# Mutations in a minibinder against a DMP19 domain-containing protein

The target was the DNA mimic protein DMP19 C-terminal domain-containing protein from Prosthecobacter.

Target sequence: MIPILSIQGLDLEDPYFIFKLADRIAESVNVDDTPESAERLQALPQPWRYIAPLVAYYNEVNNGGHHQYFWNTQGVYRDLVAEGLKYYRAEAFERNYDEALRLYRPDLYDIAQGASYEAYDQASRADRFDQQDRCFYATRPKLTEVLSKEVREGKDGYQ

Starting minibinder: MSEEIKNSELSEIILEAAEEAEDAKELARLIKERAPGVSADRVEVVLVAIFFGSNDEQLEEFLRNMGLKSKEEVEKLMRELLREYEEILEEE

Here is the predicted structure of the unmutated complex.
């Protein structure tokens, strides 16, 4: 069953509305950073499918970089983020993310594939994603501004 | 000096300052003092990541340190903090 999704009750002039929308979507499908939650997101219609994982990606990178993002999410949303960046035509973010994926190593970040906290911590000290983090921080418009514009301009499609 | 500061370091500065500050004005002053040269835009980005991110421990720590109990209070504080921070930057 696809949950009922709507922008009803959100103030689209609120500069933070996109984060509130992402929370609503994540709650509606019980996002829990497992492969099953990626499947639940994949089941959503395309304009809804990518909002929660893209906003989570944005927040994680801005909190602790791509290193933190990959560790905290265990790589579960890697494909969804790549697809979403393409879908919203966030080209600079997409190119940067492709480079980050080339540096991603399951043996450093995915516990099920042999990652350990010690290896993760050591990789953090090596500043593996420094270039990608700096690019992410400097890119304009911000990723969430791209998403916000798309939702505002296509609001009839978001109900 | 601030050129090399990472968002994770700024996040730590903000959380530690929140433990010491009694209000948004004092918090803004401490952030400016401890992270010189950081723009209001960058402070906002990190605050948003703390408040709307999935790391409940950071958010709960911030709420506890600032005596806040709801997301509405968090959003209000964030707007006030950013206003105070911008004023400090402009008065220099």

All structures and outcomes were computed rather than measured, so every statement about binding is a prediction from a modelled interface.

## F52V

With F52V, predicted affinity decreased sharply, and the starting design was kept. The binder's F52, in helix 3, had rested against the target's Y16 and F19, whereas the valine variant could not be placed reliably. Valine was probably too short to cover this aromatic patch.

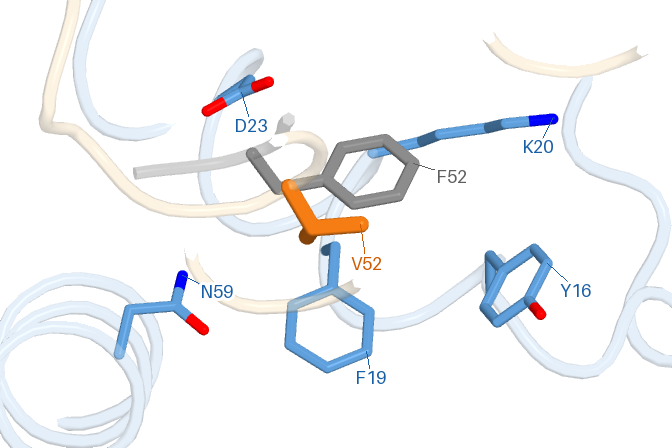
F52V overlaid on the earlier pose near target Y16 and F19, with the old side chain gray, the new one orange and target residues blue. The close-ups each come from a single predicted structure, whose polar contacts are dashed; some don't hold up in repeat predictions, and the text doesn't count them.

## A49M

A49M scored below the starting design and was dropped. Alanine in helix 3 had fitted against the target's N59, N62 and N63, but methionine retained only N63, suggesting little room for a long side chain. Binder E44 gained a salt bridge to target K142, while K6 and N7 lost contacts near the binder's N-terminus.

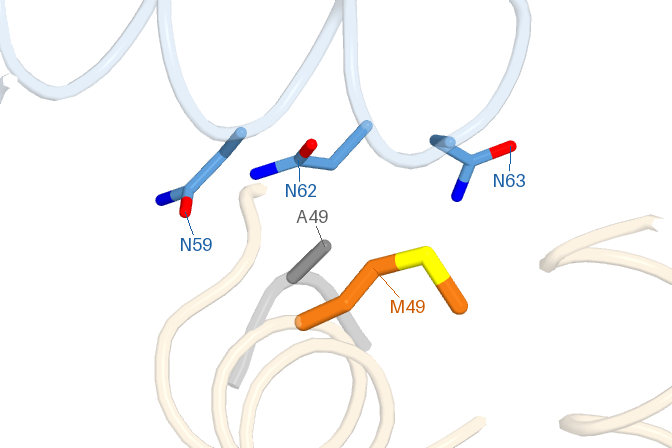
A49M beside target N59, N62 and N63.

## K71R

Predicted binding was essentially unchanged by K71R, which was not retained. The helix 5 lysine had formed a salt bridge with the target's D23, which arginine only grazed despite its equal charge. Binder E75 and R79 also lost contacts, so this region seemed to tolerate some loosening.

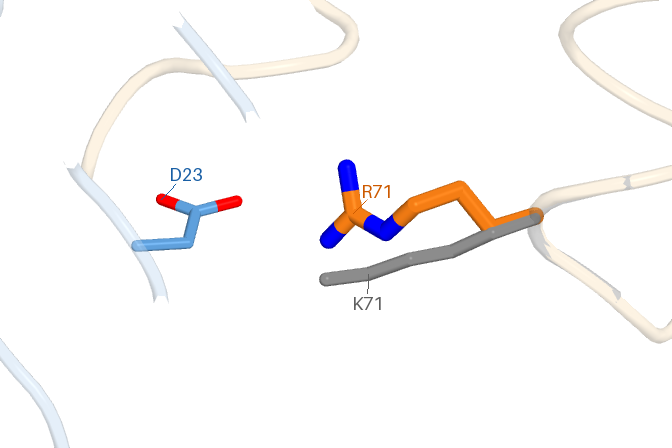
K71R near target D23.

## K6R/E44Y

The modelled interaction became much weaker with K6R/E44Y, and both mutations were discarded. The binder's loop residue K6 had paired with the target's D127, and E44 in helix 3 had hydrogen-bonded to target Y16. Arginine preserved a charge, while tyrosine replaced an acid with a bulky ring. No dependable complex emerged, and neither mutation could be blamed individually.

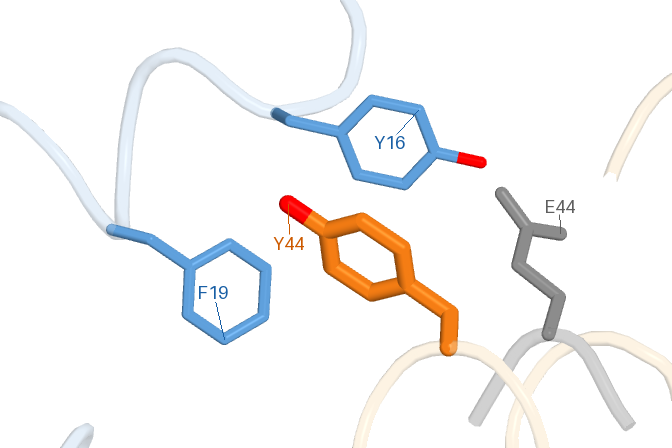
E44Y near target Y16 and F19.

## E75A

E75A was predicted to bind worse than the starting design, which again remained in place. The helix 5 glutamate had lain against the target's Y16 and formed a salt bridge with K20, benefits that apparently outweighed its proximity to the acidic D14. Alanine held neither contact. Binder R79 also lost its hold on target D14 and Y16, and binder S54 its hydrogen bond to target E60.

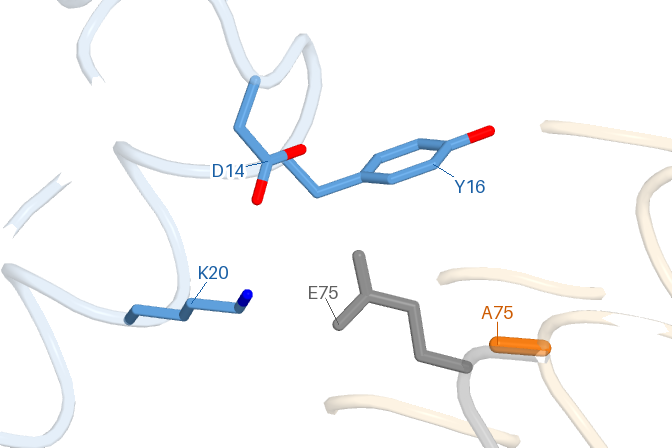
E75A with target D14, Y16 and K20.

## E3D

E3D scored about level with the starting design and was not adopted. The glutamate, in the binder's N-terminal loop, had only brushed the target's R134, and the shorter aspartate made no lasting contact. There was evidently little to lose.

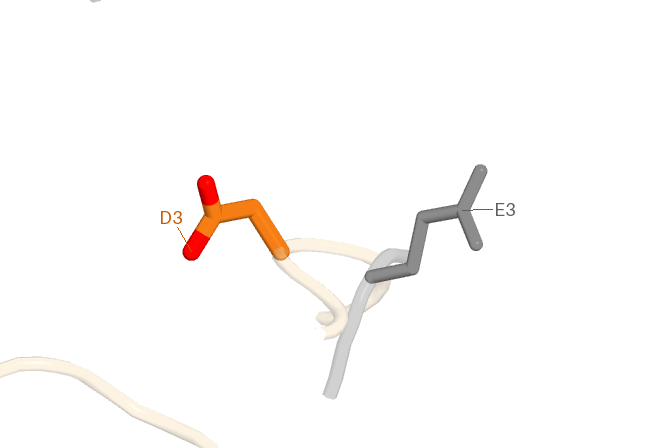
E3D, with no target residue close enough to draw.

## V45A

Predicted affinity increased with V45A, making this the best design so far. Valine in helix 3 had pressed against the target's N62 and K142, while alanine retained N62. Binder D41 gained close contact and a backbone hydrogen bond with K142, and binder E4 a backbone hydrogen bond with target R134. The smaller side chain may have let the helix settle more snugly, although other contacts disappeared, including the salt bridge from binder K71 to target D23.

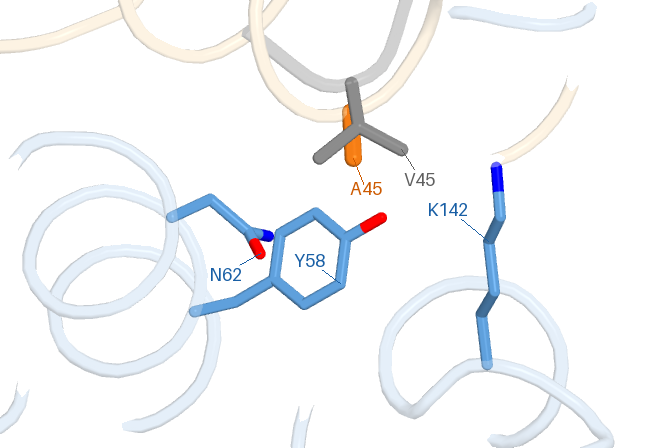
V45A among target Y58, N62 and K142.

## V48P/F51Q

V48P/F51Q scored above the V45A design, and both helix 3 mutations were carried forward. Valine had touched the target's Y16 and F19, and proline kept F19. F51 had made no persistent contact, while glutamine just reached Y16. Farther away, binder K6 came to lie against target R134 and Y137, and the backbone of binder S8 bonded to that of target N62, although a few other contacts were lost. Proline can bend a helix and might have adjusted the fit, but the two mutations' contributions could not be separated.

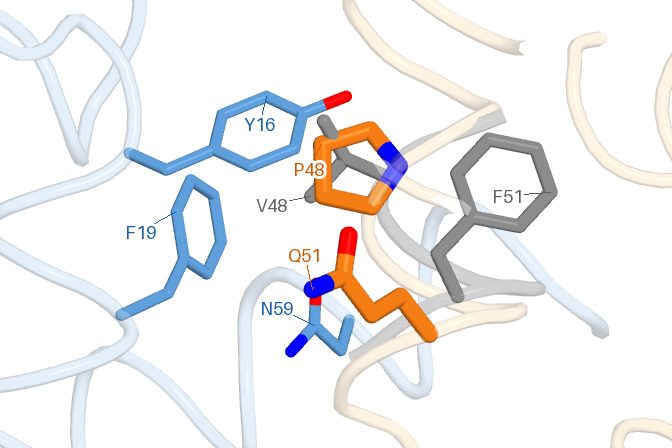
V48P/F51Q near target Y16, F19 and N59.

## D41S

D41S scored far below the best design so far and was rejected. The aspartate in helix 3 had formed salt bridges with the target's R140 and K142, despite the nearby acidic E145. Serine still hydrogen-bonded to both basic residues and kept the backbone bond to K142. Neutral hydrogen bonds thus appeared to be a poor substitute for a negative charge.

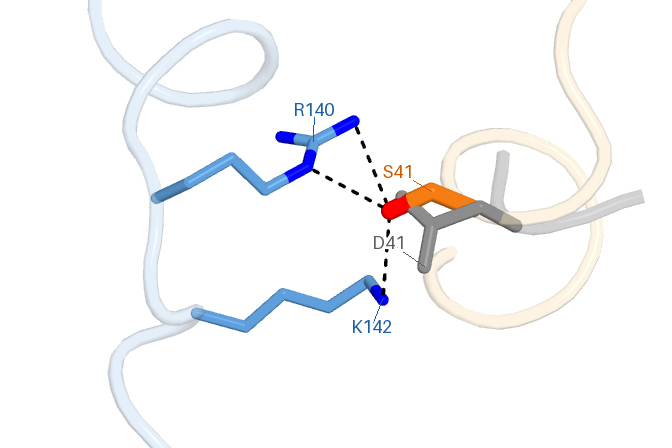
D41S facing target R140 and K142.

## P48Y

Introducing P48Y greatly weakened the modelled interaction, so proline stayed. Tyrosine reached both Y16 and F19 on the target, where proline had contacted F19. However, binder K6 lost its packing against target R134 and Y137, and binder S8 its backbone bond to target N62. The large ring may have improved local contact at the expense of the overall fit.

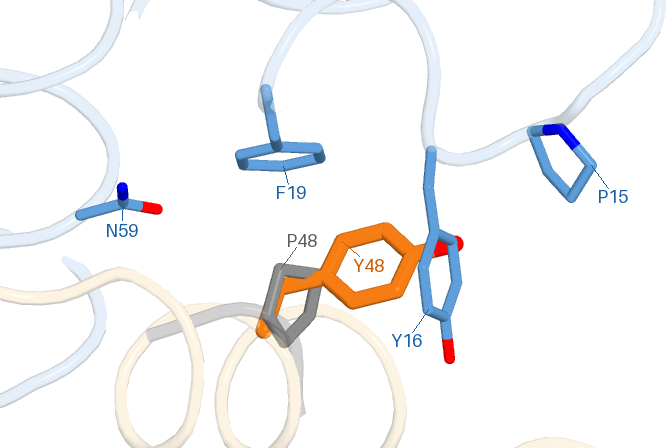
P48Y beside target P15, Y16, F19 and N59.

## D41K

The D41K variant was predicted to bind much worse than the best design so far and was set aside. Lysine put a positive charge where aspartate had bridged the target's R140 and K142, and the binder's position became uncertain. Repulsion was a likely cause, consistent with the need for an acid suggested by D41S.

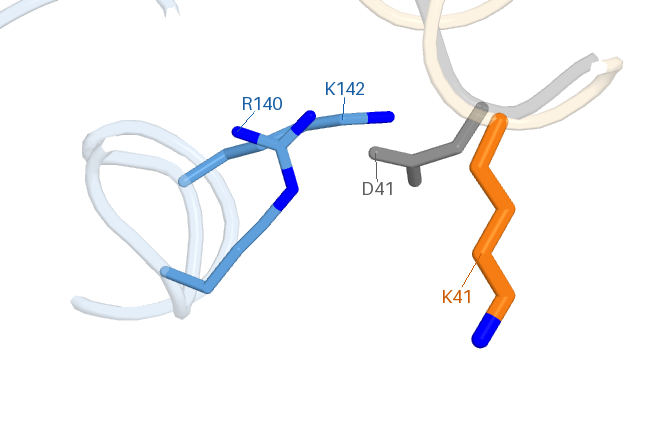
D41K overlaid on the earlier pose near target R140 and K142.

## A45K

A45K brought a large decrease in predicted affinity, and alanine was kept. In the best design so far, A45 lay against the target's K142 and made a backbone hydrogen bond with N62. Lysine yielded no credible arrangement, plausibly because it forced a long, positive side chain into a tight site beside another lysine.

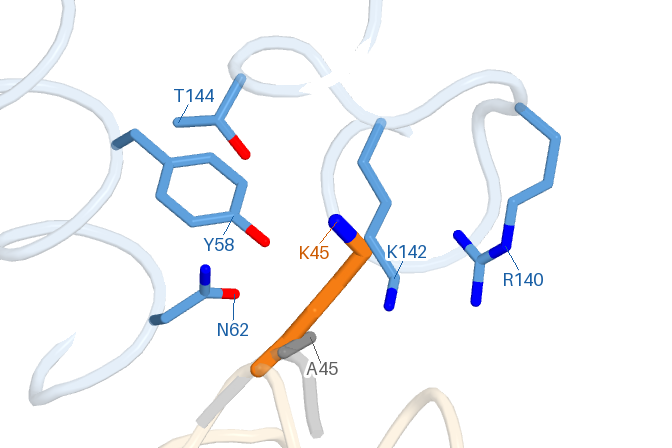
A45K overlaid on the earlier pose among target Y58, N62, R140, K142 and T144.

## A24G

The modelled interaction grew stronger with A24G, and this variant became the best design so far. Neither alanine nor glycine at this helix 2 position was in sustained contact with the target. Binder S11 gained a contact with target N63, but the contacts did not explain how the mutation helped.

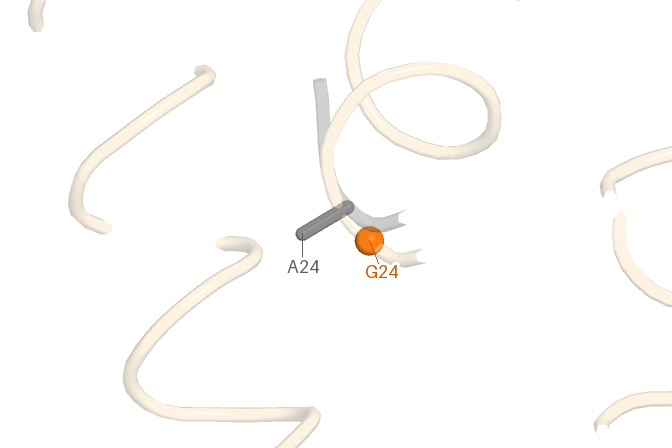
A24G, with no target residue near enough to show.

## E12K

E12K made no appreciable difference to predicted affinity and was not carried forward. Neither side chain at this helix 1 position engaged the target consistently, which probably explained why charge reversal was tolerated. Binder P48 lost a contact with target Y16 that it had by then acquired, without evident cost.

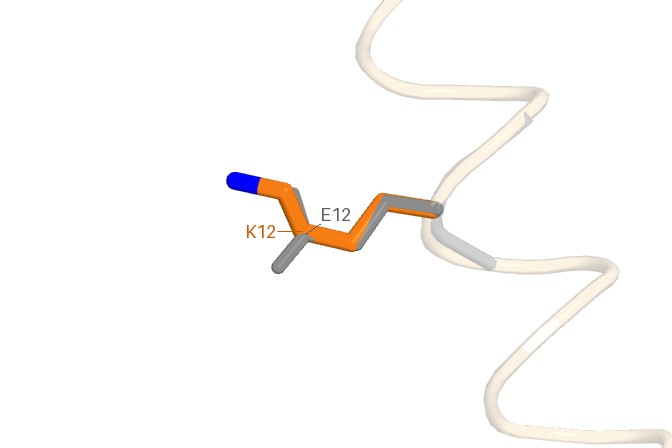
E12K, with no target residue within drawing range.

## A45G

With A45G, the binder scored well below the best design so far, which was retained. Glycine only skimmed the target's Y58, N62 and K142, losing alanine's backbone hydrogen bond to N62 and its firmer contact with K142. Binder K6 also lost its salt bridge to target D130. Alanine's methyl group probably filled a small space and steadied the helix without the crowding of valine or lysine.

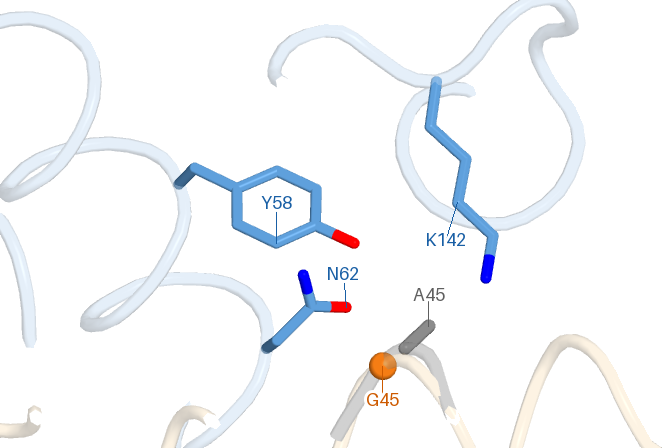
A45G with target Y58, N62 and K142.

## The final design and the target's preferences

The best design overall carried A24G/V45A/V48P/F51Q. It had a confidently modelled interface and was predicted to bind far better than the starting design.

Final sequence: MSEEIKNSELSEIILEAAEEAEDGKELARLIKERAPGVSADRVEAVLPAIQFGSNDEQLEEFLRNMGLKSKEEVEKLMRELLREYEEILEEE

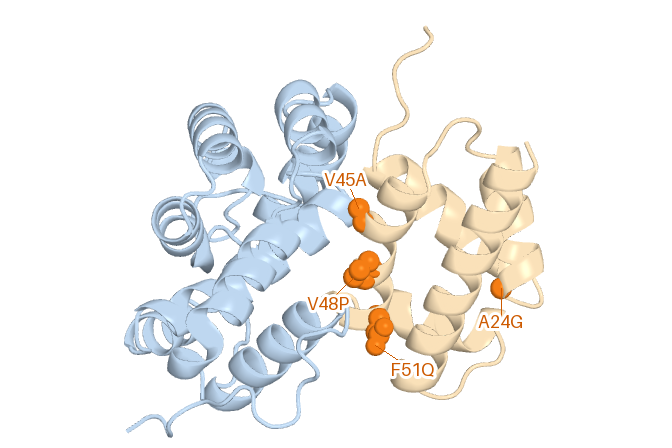
The final complex, with the target pale blue, the binder pale orange and side chains that differ from the start as orange spheres.

The predictions favored a closely fitted helix 3 on the binder. They called for an acid at position 41 facing target R140 and K142, alanine at 45 beside target N62 and K142, and a small side chain at 49 against target N59 and N63. The target's Y16 and F19 were best served by the aromatic F52 and a compact residue at 48, where proline improved the prediction in combination with Q51.

Around this core, the models preferred glutamate to alanine at binder position 75, opposite target K20, and glycine at 24 for unclear reasons. Binder K6 bridged target D127 and D130, while N7, S8 and S11 hydrogen-bonded to target N62, although none of these was tested alone. The substitutions at binder positions 3, 12 and 71 mattered little.

On these predictions, a binder should avoid a neutral or positive residue at 41, glycine or lysine at 45, bulk at 48 or 49, shortened side chains at 52 or 75, and the K6R/E44Y combination.